# Fitting a nanobody to a helical face of a NifU domain

A phenylalanine juts from a helix on this target, flanked by small glycines and threonines, with a histidine one turn away. The target is a NIF system FeS cluster assembly NifU C-terminal domain-containing protein from Campylobacterota, and the binder is a 119-residue nanobody.

Target sequence: MENQTTQNKTASFKELPFEEKWNAIEKAIDEGIRQFLVMDGGNLEIIDIKENGDFIDVYIRYMGACVGCASATTGTLFGIEHTLRERLGEQNIRVLPI

Starting nanobody: QLQLVESGGGLVQPGGSLRLSCEASGSISDDALMAWYRQAPGKQRELVAWILYSGMAVYADSVKGRFTISRDNAKNTVYLQMNSLRPEDTAIYYCAAFQLVGGERQSHWGKGTPVTVSS

Predicted complex (target, then binder):
């Protein structure tokens, strides 16, 4: 059976249910970021997603070979943040480390 | 005070190439993200590419394979090499920097350099 019901899920990212927000963020990371982290011997995982007022806060943890290296820097957090904002069409996304 | 100045924009035919430069005056942290954004008439500003101090770079799908972001850390300069230009690449291109200073988020934007792709 074709996924005919997926057309009913064209609502904006902010209006998605929690699980669908999580999946959309995972997909955006997979398509835009994760391969570069993995090539450097690292990775990340989403720990939590919280709605704080108008913001959607995405908490991540870096994993892998290099804690505190360039790939785990605040620059990387900004990069993930801006990639998510672009791919999801939501400017109020913040990416935070745990 | 950090200032970003873009240059290299202009008029070019489809299929052509341009190289944009963004010179930074002032200190940029090794932890900073440098990025190119663009805004076409009547559209929202959109990410083109970003680059870390290490040289790790990420691109929007619409420019992947045609554009290359790079940086010369000794010159405090970020470049955008744009090849195989298309009319839909027409926009004002903005350089931006994002960093933490004393735990505070800071964003710095250039004034933009216009690029027109037209026959």
């Amino acid at each position: 059976m074709e996924n005919q019901t997926t057309q009913n899920k064209t609502a904006s990212f902010k209006e998605l249910p929690f699980e669908e927000k999580w999946n959309a963020i995972e997909k955006a990371i997979d398509e835009g970021i994760r391969q570069f982290l993995v090539m450097d011997g690292g990775n990340l995982e989403i720990i939590d997603i919280k709605e704080n007022g108008d913001f959607i806060d995405v908490y991540i943890r870096y994993m892998g070979a290099c804690v505190g290296c360039a790939s785990a820097t605040t620059g990387t957090l900004f990069g993930i943040e801006h990639t998510l904002r672009e791919r999801l069409g939501e400017q109020n996304i913040r990416v935070l480390p745990i | 005070q950090l200032q970003l100045v873009e240059s290299g924009g202009g008029l070019v035919q489809p299929g052509g190439s341009l190289r944009l430069s963004c010179e930074a005056s002032g200190s940029i942290s090794d932890d900073a993200l440098m990025a190119w954004y663009r805004q076409a008439p009547g559209k929202q500003r959109e990410l083109v590419a970003w680059i870390l101090y290490s040289g790790m770079a990420v691109y929007a799908d619409s420019v992947k394979g045609r554009f290359t972001i790079s940086r010369d850390n000794a010159k405090n300069t970020v470049y955008l090499q744009m090849n195989s230009l298309r009319p839909e690449d027409t926009a004002i291109y903005y350089c931006a920097a994002f960093q933490l200073v004393g735990g505070e988020r800071q964003s710095h934007w250039g004034k933009g350099t216009p690029v027109t792709v037209s026959s």

Every structure here, like every gain, loss or unchanged result, is a computational estimate rather than a measurement. Numbering runs sequentially along each chain, with no antibody scheme, and all mutations are in the nanobody.

## L52G

Q: CDR2's L52 rests against target G75 and T76. What happens without its side chain?

A: The mutant ranks far lower than the start and has no reliable pose. Glycine probably removes packing and loosens the loop.

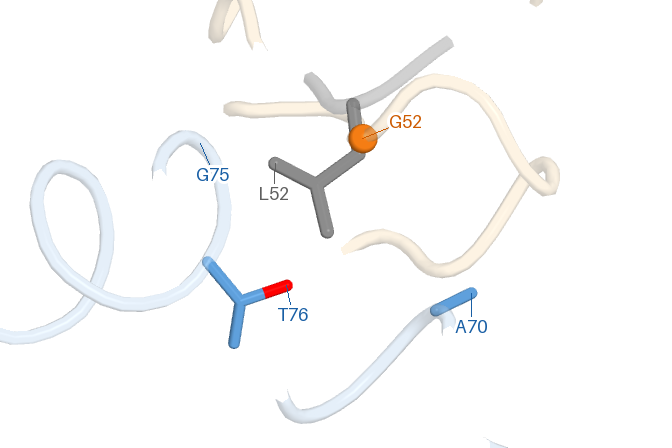
L52G, with the old side chain in gray, the new residue in orange, and target A70, G75 and T76 in blue. The close-ups each come from a single predicted structure, whose polar contacts are dashed; the description keeps to bonds found in a majority of the models.

## L33I/A57I/V58S/Q99V

Q: Binder L33 meets target F78, G79 and H82, and binder V58 meets target I33 and F36. A57 and Q99 graze target F36 and F78, respectively. How does replacing all four fare?

A: Predicted affinity decreases sharply, and the pose becomes uncertain. Two hydrophobic contacts may be disturbed together.

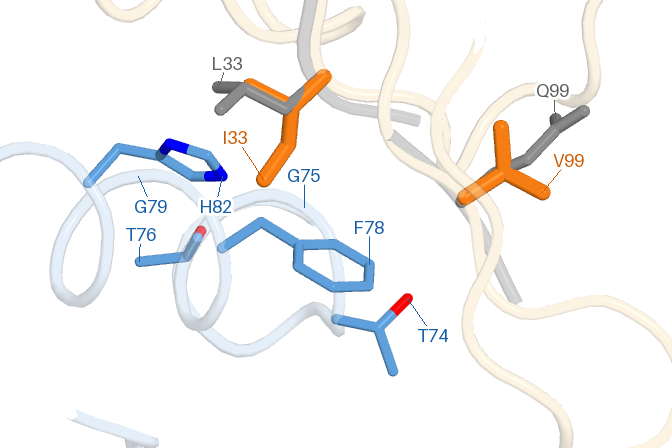
L33I and Q99V, overlaid on the earlier pose, near target F78, G79 and H82.

## D31L/L33I/S54I

Q: In CDR1, D31 shares a backbone hydrogen bond with target G75, and L33 covers target F78, G79 and H82. CDR2's S54 skims target A70. Do these hydrophobic replacements fit?

A: This is a much poorer predicted binder, with no dependable placement. It shares L33I with the previous mutant, but neither isolates that mutation.

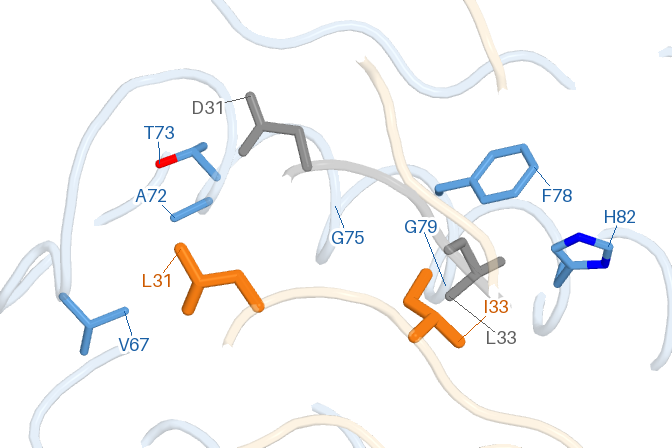
L33I and D31L near target G75, F78 and H82.

## Y53R/F98A/R105K

Q: In CDR3, F98 lies against target F78 and H82, while R105 touches target F78 and forms a salt bridge with target E81. Binder Y53 has no steady contact. What does changing them do?

A: It is predicted to be severely damaging, and no clear pose emerges. Altering two partners of the target's F78 ring is a plausible cause.

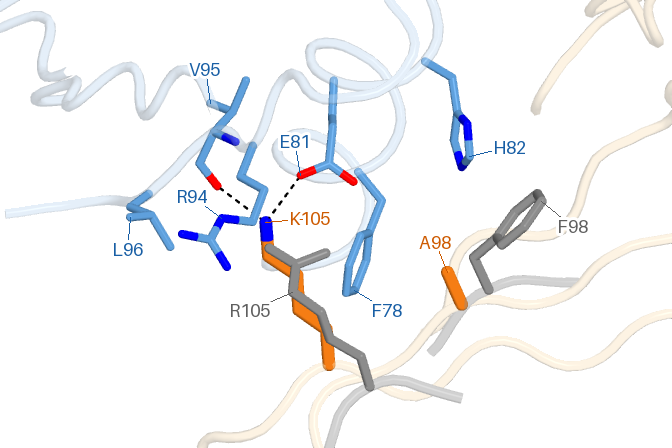
R105K and F98A near target F78, E81 and H82.

## L100E

Q: CDR3's L100 leans on target T74 and F78. How does a charge fare here?

A: It is predicted to be tolerated, with little change, so the start stays in place. Glutamate only brushes those residues, suggesting that close packing here is optional.

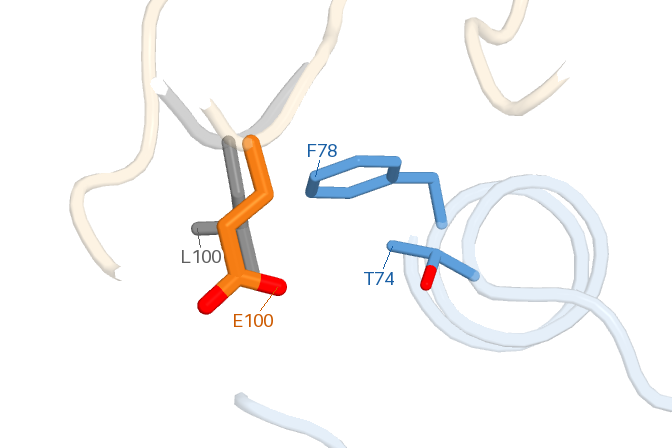
L100E beside target T74 and F78.

## A57S/V58A/F98A/R105K

Q: In CDR2, A57 grazes target F36, and V58 contacts target I33 and F36. Binder F98 and R105 flank target F78, reaching its neighbours H82 and E81. What follows when both loops change?

A: Predicted affinity is far lower, with no trustworthy pose. F98A/R105K again falls under suspicion, though the CDR2 mutations may contribute.

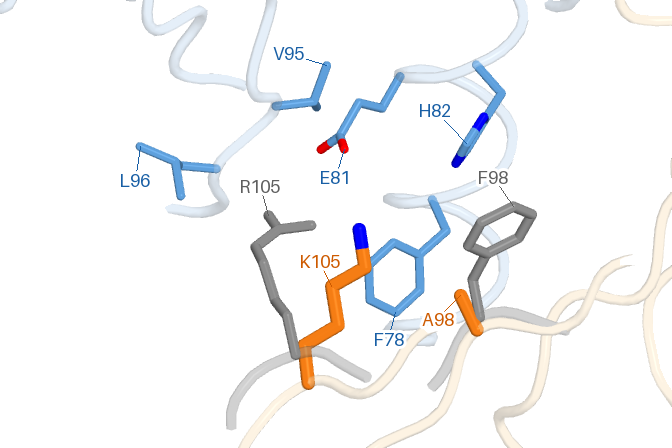
R105K and F98A, overlaid on the earlier pose, near target F78, E81 and H82.

## D31T/L33T/F98N/Q99I

Q: Binder D31 bonds to the backbone of target G75. Binder L33 and F98 both contact target F78 and H82, and Q99 skims F78. Does a more polar lining suit this patch?

A: The mutant ranks far lower and cannot be placed reliably. Losing both hydrophobic side chains may leave the target's ring poorly covered.

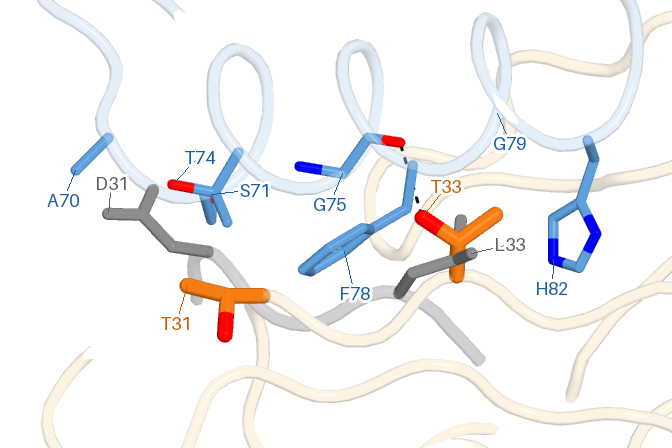
D31T and L33T near target G75, F78 and H82.

## M56L/F98D/L100A

Q: CDR2's M56 touches target F36. In CDR3, F98 meets target F78 and H82, and L100 meets target T74 and F78. What do shorter side chains do?

A: Predicted affinity increases, making this the best design so far. L56 keeps the F36 contact, A100 hardly reaches the target, and D98 stays against F78 while hydrogen bonding to H82. Framework Y37 and L47 also settle against that histidine. Aspartate plausibly suits its polar ring, but the three mutations share the credit.

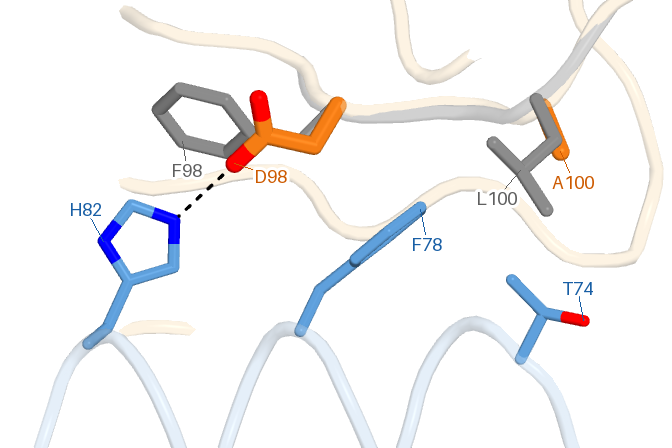
F98D and L100A near target T74, F78 and H82.

## Y59F

Q: CDR2's Y59 makes no lasting target contact. Does its hydroxyl matter?

A: Predicted affinity is about the same, and the mutation is set aside. F59 also lacks a steady partner, which may explain why, although binder D31 gains a hydrogen bond to target T74.

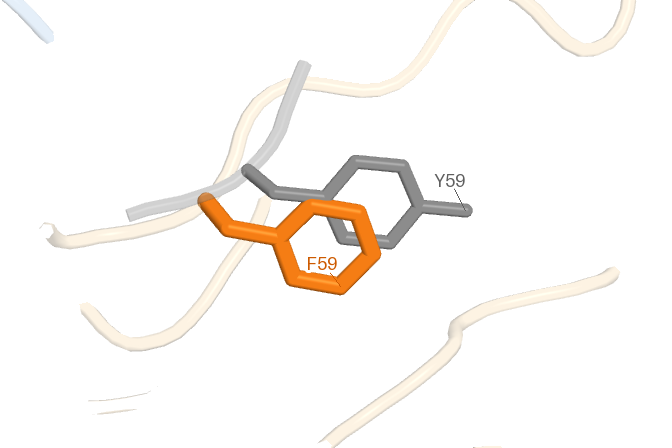
Y59F, with no target residue close enough to draw.

## L33V

Q: Binder L33 now sits against target F78 and H82. How does the shorter valine compare?

A: The mutant ranks higher and becomes the best design so far. V33 contacts target G75 and F78, while binder L56 shifts from target F36 to L37 and D40. A compact side chain may let the nanobody sit more snugly where glycine leaves the helix exposed.

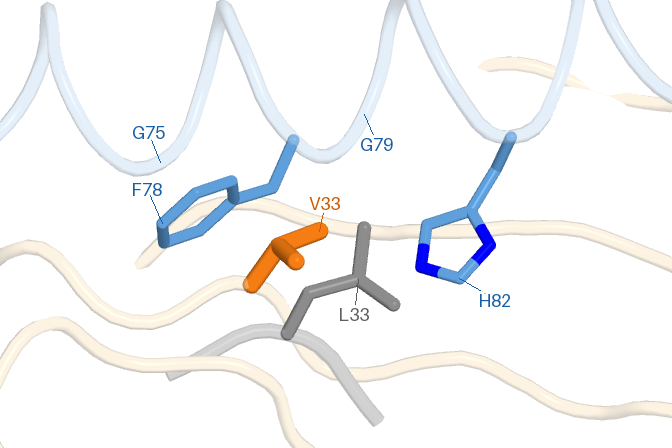
L33V beside target G75, F78, G79 and H82.

## Y59F alongside V33

Q: Binder Y59 still has no steady partner. Does phenylalanine behave differently in this background?

A: The ranking is essentially unchanged, so tyrosine stays. F59 now reaches target F36, but that contact apparently adds little alone.

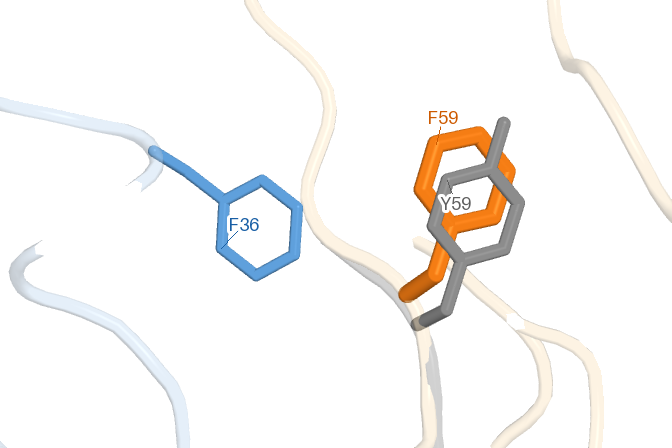
Y59F beside target F36.

## D30E/D31L/D98L/R105F

Q: Binder D30 grazes target S71, and D31 contacts target S71, T74 and G75. Binder D98 and R105 border target F78, bonding to target H82 and E81. What if three of these charges become hydrophobic?

A: Predicted affinity decreases steeply, leaving no convincing pose. The new CDR3 side chains cannot make the old hydrogen bond or salt bridge, which probably contributes.

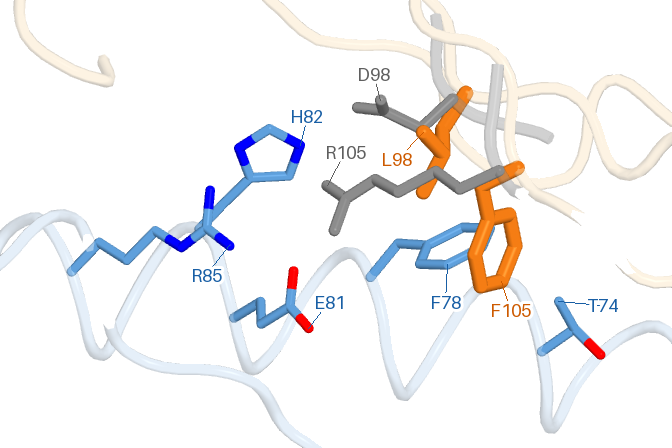
R105F and D98L, overlaid on the earlier pose, near target F78, E81 and H82.

## R105Y

Q: Binder R105 lies along target F78 and pairs with target E81, but also sits near the target's positive R85. How does tyrosine compare?

A: This single mutation is predicted to be highly damaging, and the pose is unresolved. Arginine's reach and salt bridge seem to outweigh any repulsion from R85.

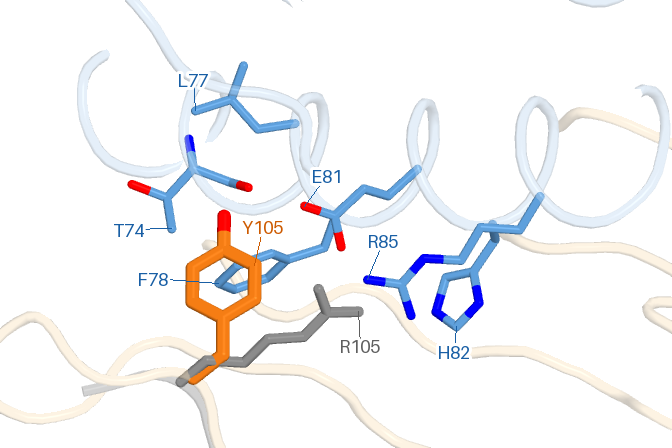
R105Y, overlaid on the earlier pose, near target F78, E81 and R85.

## V33H/V58Y/Q99E

Q: Binder V33 touches target G75 and F78, V58 touches target F36, and Q99 skims target F78. What do two rings and an acid bring?

A: The result is a far poorer predicted binder with no settled pose. Crowding where the valines sat is possible, though no mutation is tested alone.

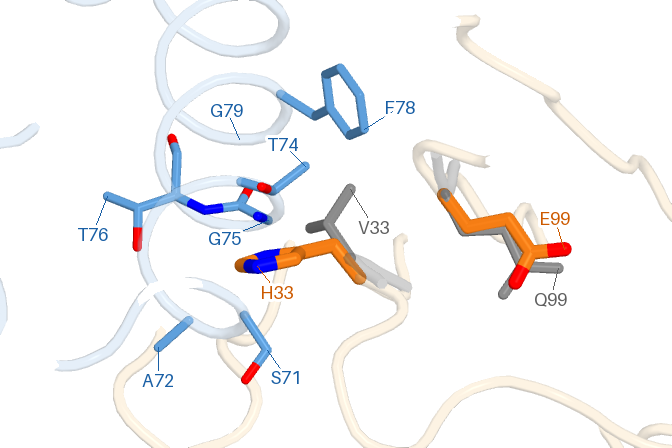
V33H and Q99E, overlaid on the earlier pose, near target G75 and F78.

## I28L

Q: CDR1's I28 has no consistent target contact. Does its isomer make a difference?

A: Predicted affinity holds about level, and the mutation is not kept. Leucine also stays off the interface, which is probably why.

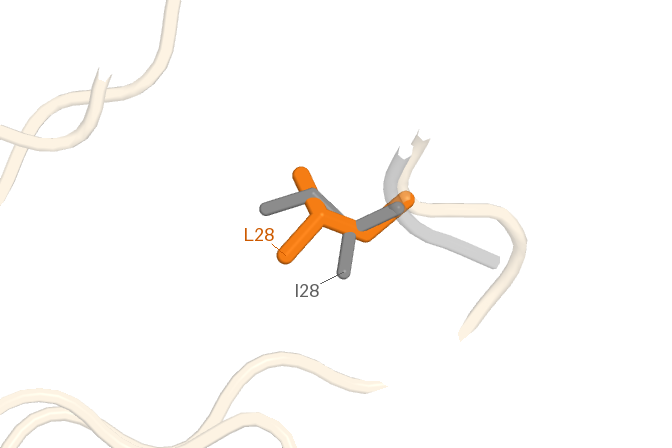
I28L, with no target residue near enough to show.

## L52T/Y59F/Q99W/A100L

Q: Binder L52 rests on target G75 and T76, and Y59 lacks a steady contact. Binder Q99 and A100 brush target F78, with A100 also near target T74. How does this combination fare?

A: Predicted affinity is higher, giving a new best design so far. L100 again covers target T74 and F78, and F59 meets target F36, while T52 and W99 make only glancing contact. Binder L47, W50 and K64 gain packing against target T83, I80 and F36, respectively. Broader packing may explain the gain, which cannot be assigned to one mutation.

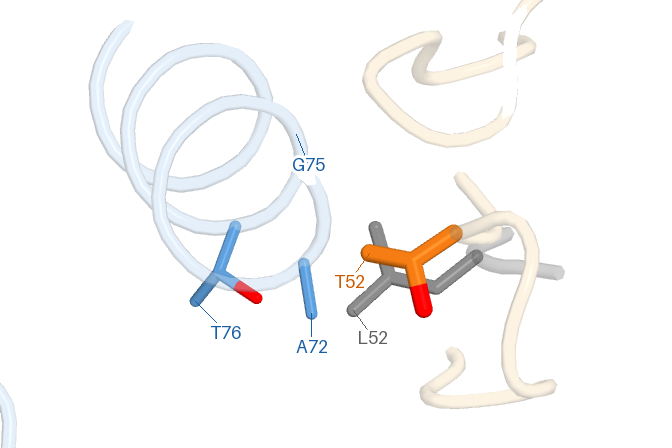
L52T beside target A72, G75 and T76.

## D31T/L56I/F59N/L100Y

Q: Binder D31 contacts target T74 and G75, and L56 contacts target L37, D40 and T76. Binder F59 meets target F36, and L100 meets target T74 and F78. What happens when all four change?

A: The mutant ranks far lower, although many contacts survive. I56 loses target T76, N59 only grazes F36, and the packing just gained by binder L47, W50 and K64 disappears. These losses may contribute, but do not clearly explain so large a drop.

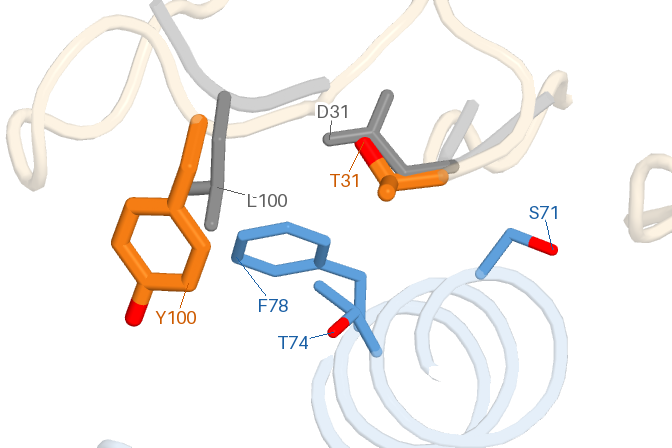
D31T and L100Y near target S71, T74 and F78.

## L33V/L52T/M56L/Y59F/F98D/Q99W

The best design overall carries these six mutations, with position 100 back at leucine, and ranks far higher than the start. Its interface is predicted with confidence.

Final nanobody: QLQLVESGGGLVQPGGSLRLSCEASGSISDDAVMAWYRQAPGKQRELVAWITYSGLAVFADSVKGRFTISRDNAKNTVYLQMNSLRPEDTAIYYCAADWLVGGERQSHWGKGTPVTVSS

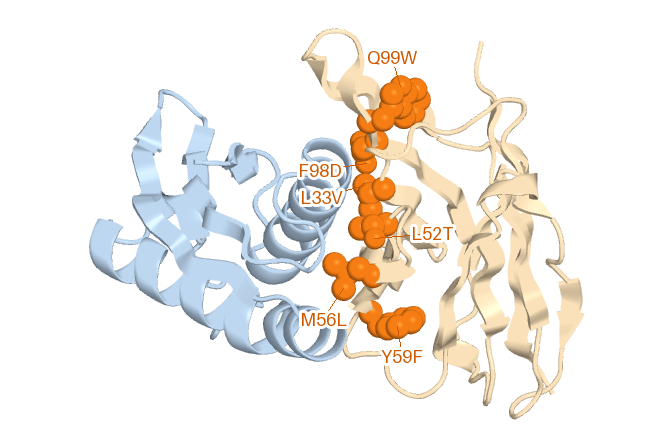
The final complex, with the target in pale blue, the binder in pale orange, and side chains that differ from the start as orange spheres.

## What this target wants from a binder

The predictions favor surrounding target F78 while giving its polar neighbours partners. The clearest evidence supports a compact valine at binder position 33 and an arginine at 105 that pairs with target E81. Aspartate at 98, bonded to target H82, and leucines at 56 and 100 appear in favorable combinations, though 100 also tolerates glutamate.

Other binder contacts persist from the start, without being tested singly. D31 bonds to the backbone of target G75, V58 rests on target F36, and W50 bonds to target G79 and T83. Framework Y37, L47 and D61 engage target H82, E86 and R87, respectively.

The predictions disfavor glycine at binder position 52 and tyrosine at 105. Less certainly, they argue against bulky rings at 33 and 58, and against stripping away packing around target F78 without supplying a polar bond in return.